User: The target is a calcium-binding protein from Oscillatoriales, possibly a single domain of it: MSFAIFNETYYLSNYPDVQAAVNARIVSSGLDHFRNIGITEGRTLVSPAFDEQTYLARNPDVAEAVRNGIFKSGLQHFIISGEAEGRSGIPTEGPNPTTFFNEKAYLLSNIDVATQVRLGTFKSGLEHYQKVGYAEGRIGFFDGSAASDVITAFGARTQIYGVDVTSVVVDNAGETYDIRTTSVGNNEIDTLIGGAGQDEFVLGYGRLPTTTAFAGTQAFYLNSKDSGSDDYAFILNFEDGKDTIVLSGPPSQYILVPQGSTGRYLIYTTSNSNLGKQSDLVAVIDGNPDLAILNPVDALKSGYTRLG

The starting design is a 66-residue minibinder: MRRRDDDDERLRFVQLEDGEWEWMNREEFREYRRRHPDNFQYKNGPDTEETRREFREFLREWRRRR

Where does it sit?

Reply: All structures and binding outcomes here are computed, not measured. The binder's third strand pairs with the target strand around I255 and L256. The site extends to the target's loops at G260–S261 and N288–I293, and to helical turns carrying P251, S252, P296 and L300. Each trial is compared with the parent, the best design so far.

User: In the binder's first strand, R10 rests against target A292. Does R10Q hurt binding?

Reply: No, it is predicted to help greatly, and this variant becomes the parent. Q10 packs against target I293 and hydrogen-bonds to its backbone, while binder R26 gains a salt bridge to target D290. The shorter, neutral amide probably suits this exposed backbone better than arginine does.

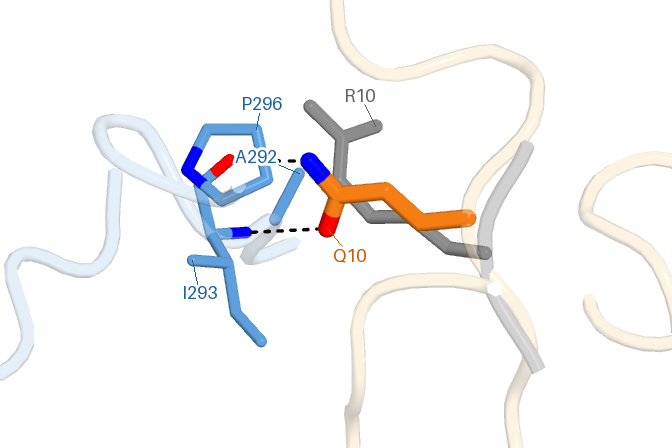
R10Q beside target A292, I293 and P296, with the old side chain gray, the new one orange and target residues blue. Throughout, dashed lines are the polar contacts of just the one model drawn; only those that persist from model to model count as bonds in the text.

User: Binder K43, in the third strand, hydrogen-bonds to the backbone of target S252 and Y254 and touches S252 and I255. Is K43Q expected to enhance or reduce affinity?

Reply: It is expected to reduce it sharply, so the parent stays. The variant cannot be placed reliably on the target. This parent may depend on lysine's hold on those backbone carbonyls.

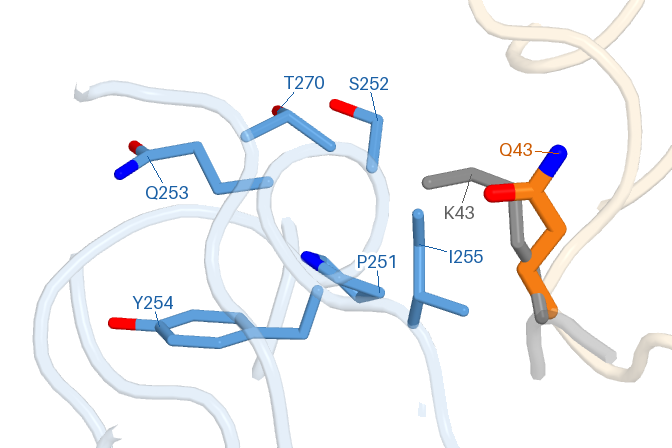
K43Q with target residues including S252, Y254 and I255.

User: E50, in the binder's second helix, lies against target L300. Does E50I give better affinity than the parent has?

Reply: No, predicted affinity is far poorer, and the substitution is dropped. No dependable binding arrangement emerges. Isoleucine would seem a natural partner for leucine, and the contacts do not explain the loss.

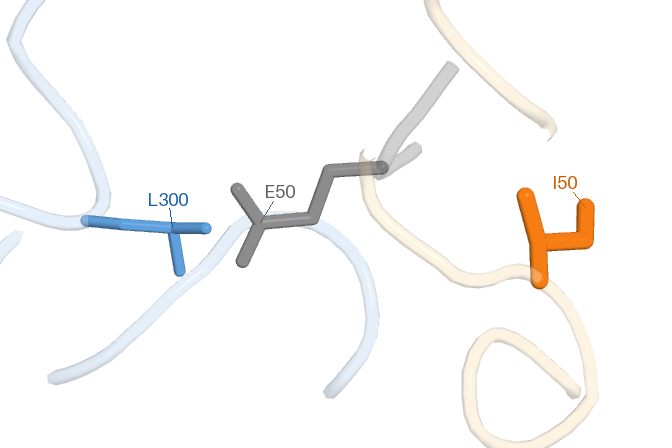
E50I laid onto the parent's pose, beside target L300.

User: Back in the third strand, binder N44 hydrogen-bonds to the backbone of target L291 and touches I293. Does N44L hurt binding?

Reply: No, modelled binding improves, and N44L is carried forward. Leucine nestles against target L256, A292 and I293. Covering this nonpolar patch apparently outweighs losing the hydrogen bond, along with the contacts of binder P46 and E50 with target P296 and L300.

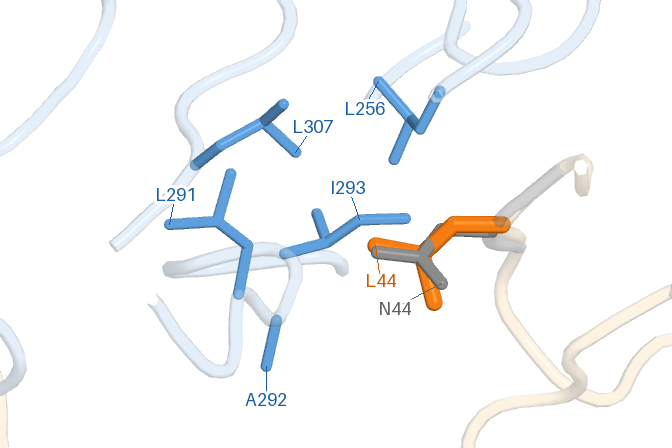
N44L among target L256, L291, A292, I293 and L307.

User: Binder K43 still holds the target backbone at S252 and Y254, while G45, on the same binder strand, grazes target P251 and I293. Should K43Q+G45I enhance or reduce affinity?

Reply: The pair is expected to enhance it, and both join the parent. Q43 keeps both backbone hydrogen bonds and lies against target I255 and L275, whereas I45 only brushes I293. The binder shifts: its P46 gains target P251 and I293, and its second helix loses contacts with S252 and I255.

K43Q alone was strongly unfavorable in an earlier parent, so its effect seems to depend on its neighbors. Binder L44, I45 or both could make the difference, and neither new substitution can take the credit alone.

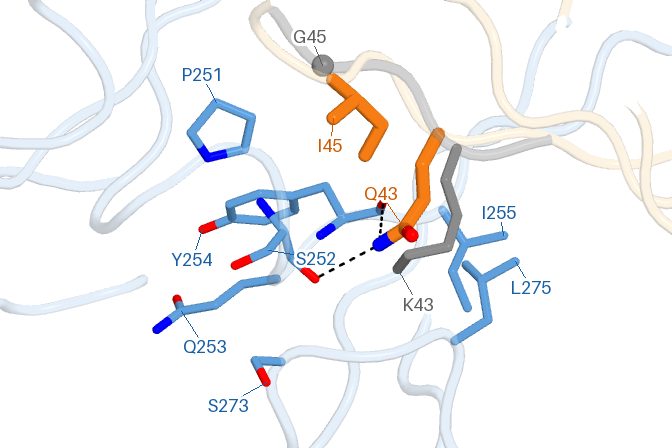
K43Q+G45I with target residues including P251, S252, Y254, I255 and L275.

User: Binder L44 sits against target L256, A292 and I293. Does L44W improve on the parent's affinity?

Reply: No, computed affinity is poorer, so leucine stays. Tryptophan keeps those partners and also reaches target P251, L291 and L307, but the binder moves, and its Q10, D38 and Y42 each lose a packing contact. The ring is probably too bulky to fit without disturbing the surrounding interface.

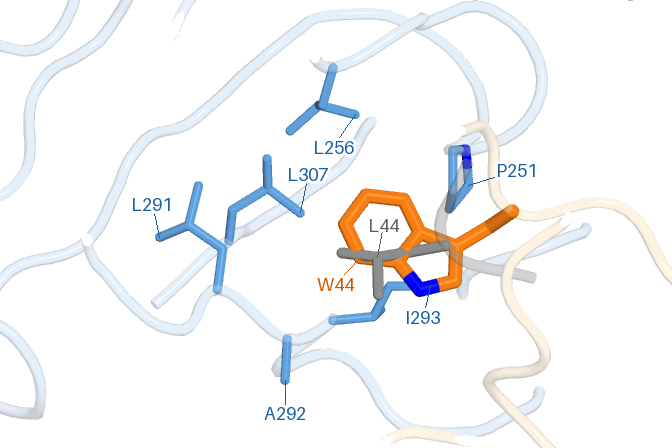
L44W among target P251, L256, L291, A292, I293 and L307.

User: Y42, in the binder's third strand, pairs backbone to backbone with target L256, packs against L256, P258 and Y265, and hydrogen-bonds to Y265. Does Y42D hurt binding?

Reply: Yes, it is predicted to hurt badly, and Y42 is retained. The variant has no convincing docked position. Aspartate likely removes the ring's broad packing and puts a charge against a largely nonpolar surface.

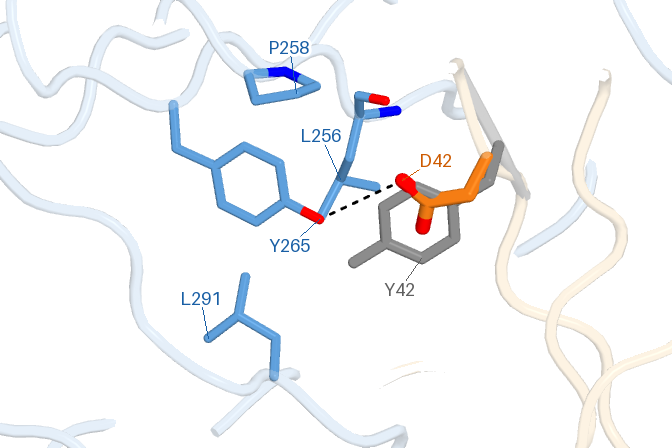
Y42D beside target L256, P258, Y265 and L291.

User: Binder loop residue D8 skims target A292 and P296, while third-strand P46 rests on P251, I293, P296 and L300. Is D8L+P46G expected to raise or lower affinity?

Reply: It is expected to lower it, and neither is kept. L8 finds no lasting partner, and G46 only grazes target I293. Losing proline's packing and rigidity is a plausible cause, though this trial does not separate the two substitutions.

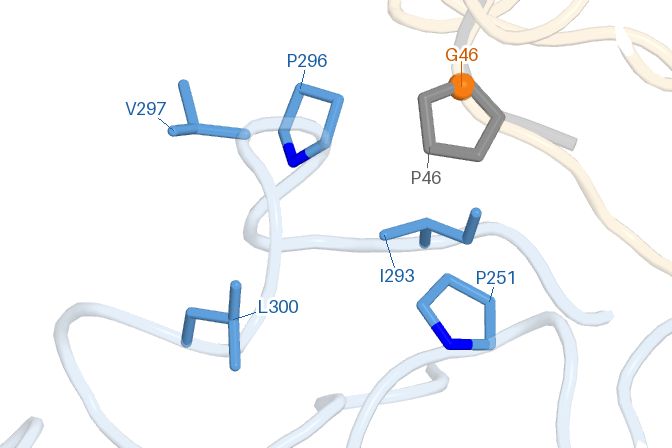
P46G with target P251, I293, P296, V297 and L300.

User: R26, in the binder's first helix, forms a salt bridge with target D290 and hydrogen-bonds to its backbone. R65, in the second helix, has no consistent target partner. Does R26K+R65A give better affinity than the parent?

Reply: No, predicted affinity is about equal, so the parent stands. Neither new residue holds onto the target, but binder R33 gains a salt bridge to D290, which may compensate.

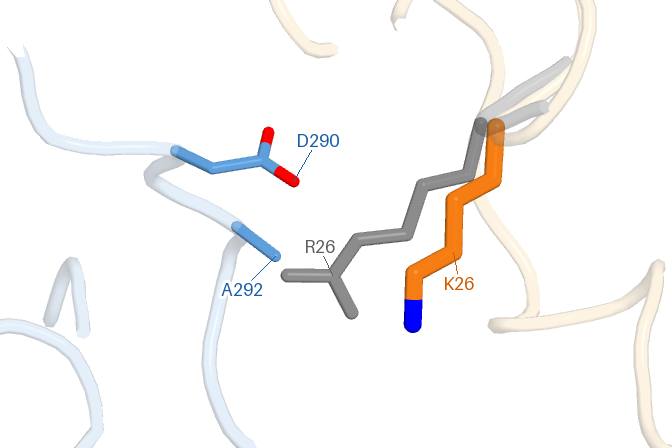
R26K near target D290 and A292.

User: E9, in a binder loop, just reaches target P296. Does E9R hurt binding?

Reply: No, modelled binding is essentially unchanged, and E9 stays. R9 packs against P296, and binder D6 picks up contacts with target N295 and P296. Such peripheral contacts may be too exposed to add much.

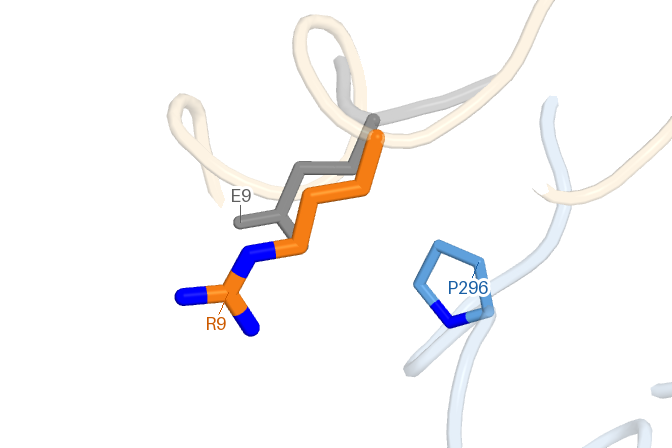
E9R beside target P296.

User: Binder Q10 now touches target A292, I293 and P296 and hydrogen-bonds to the I293 backbone. Is the reversal Q10R expected to enhance or reduce affinity?

Reply: A large reduction is expected, so Q10 remains. Arginine makes no stable contact with the target. This agrees with the first trial and suggests that glutamine's fit against the backbone still matters after the third strand has changed.

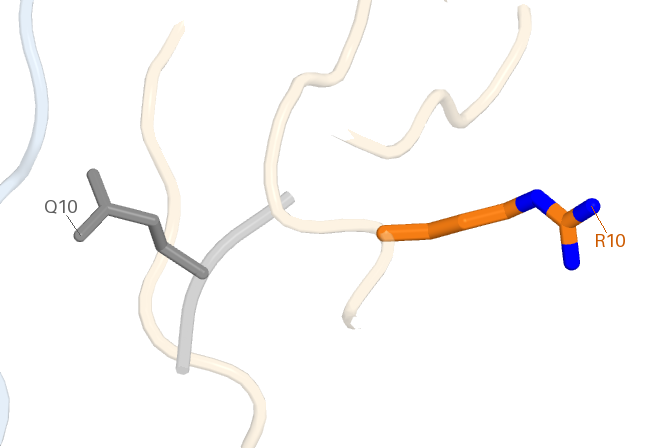
Q10R, with the parent laid onto the new pose and no target residue close enough to be drawn.

User: Binder I45 brushes target I293, and F55, in the second helix, has no regular target contact. Does I45V+F55Q bring better affinity than the parent's?

Reply: No, computed affinity is about the same, and the pair is set aside. V45 still only brushes I293, and Q55 stays unengaged. Binder W21 and Q41 gain contacts around target G276 without evident benefit. Neither substituted side chain seems to bear much of this interface.

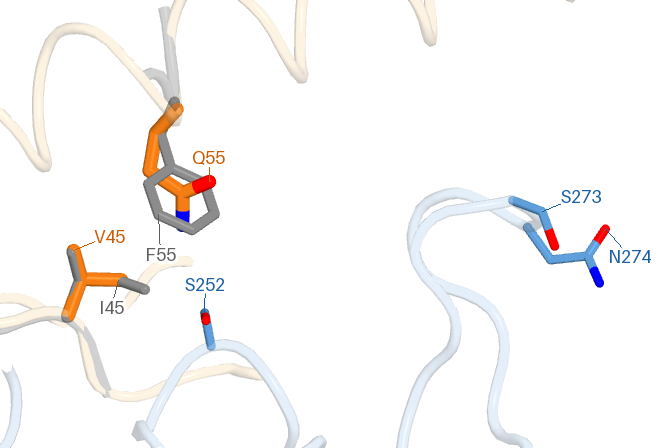
I45V+F55Q with target S252, S273 and N274.

User: Binder loop residue F40 leans on target P258. Does F40Y hurt binding?

Reply: No, predicted binding hardly changes, and the parent keeps F40. Tyrosine leans on P258 too, with some rearrangement of contacts elsewhere. Either aromatic ring probably serves against the proline.

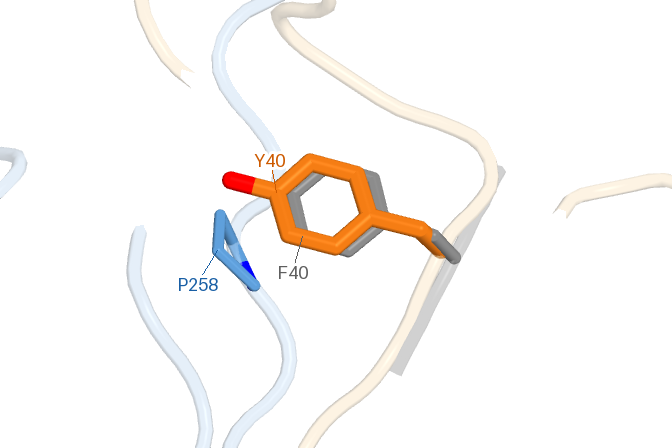
F40Y beside target P258.

User: Binder R65, near the end of the second helix, makes no sustained target contact. Should R65W enhance or reduce affinity?

Reply: It is expected to do neither, and it is not adopted. Tryptophan also finds no steady partner. As with alanine earlier, the position appears to lie outside the parent's interface.

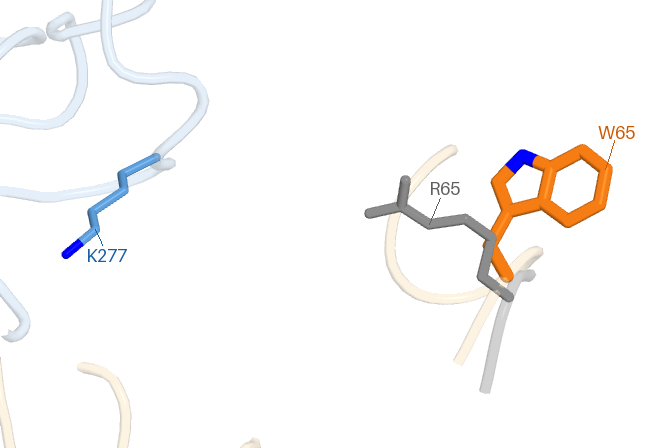
R65W with target K277.

User: Which design comes out best overall?

Reply: The one carrying R10Q+K43Q+N44L+G45I, predicted to bind far better than the start, with a confidently modelled interface: MRRRDDDDEQLRFVQLEDGEWEWMNREEFREYRRRHPDNFQYQLIPDTEETRREFREFLREWRRRR

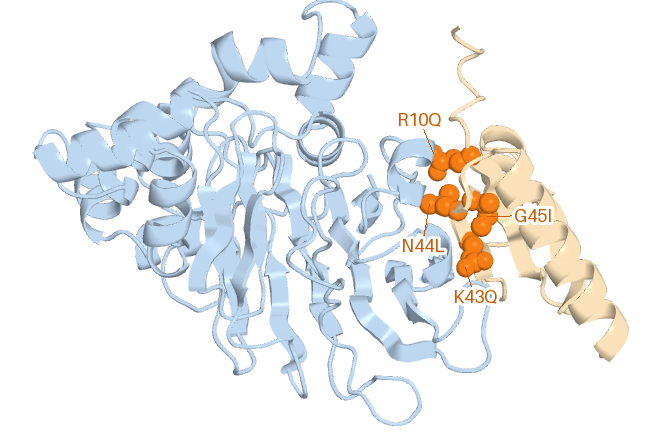
The whole final complex, with the target pale blue, the binder pale orange and the side chains that differ from the start as orange spheres.

User: What does this target want from a binder?

Reply: The predictions favor a strand paired with target L256 and carrying well-sized packing groups: aromatic Y42 against target P258 and Y265, medium-sized L44 against L256, A292 and I293, and probably P46 against P251 and P296. They also favor hydrogen bonds to the target's backbone, from Q10 to I293 and from position 43 to S252 and Y254. Glutamine at 43 is favored only in the design that also has L44 and I45.

Around this core, the binder's first-helix arginines engage target N288–D290, its P37 and D38 meet the G260 loop, and either ring tried at 40 covers P258, though no trial shows these to be essential.

On the binder, the predictions argue against arginine at 10, aspartate at 42, tryptophan at 44 and probably glycine at 46, as well as isoleucine at 50 for unclear reasons. Substitutions at peripheral positions 9, 55 and 65 bring no evident gain, so the predictions favor a good fit in the core over extra contacts at the edge.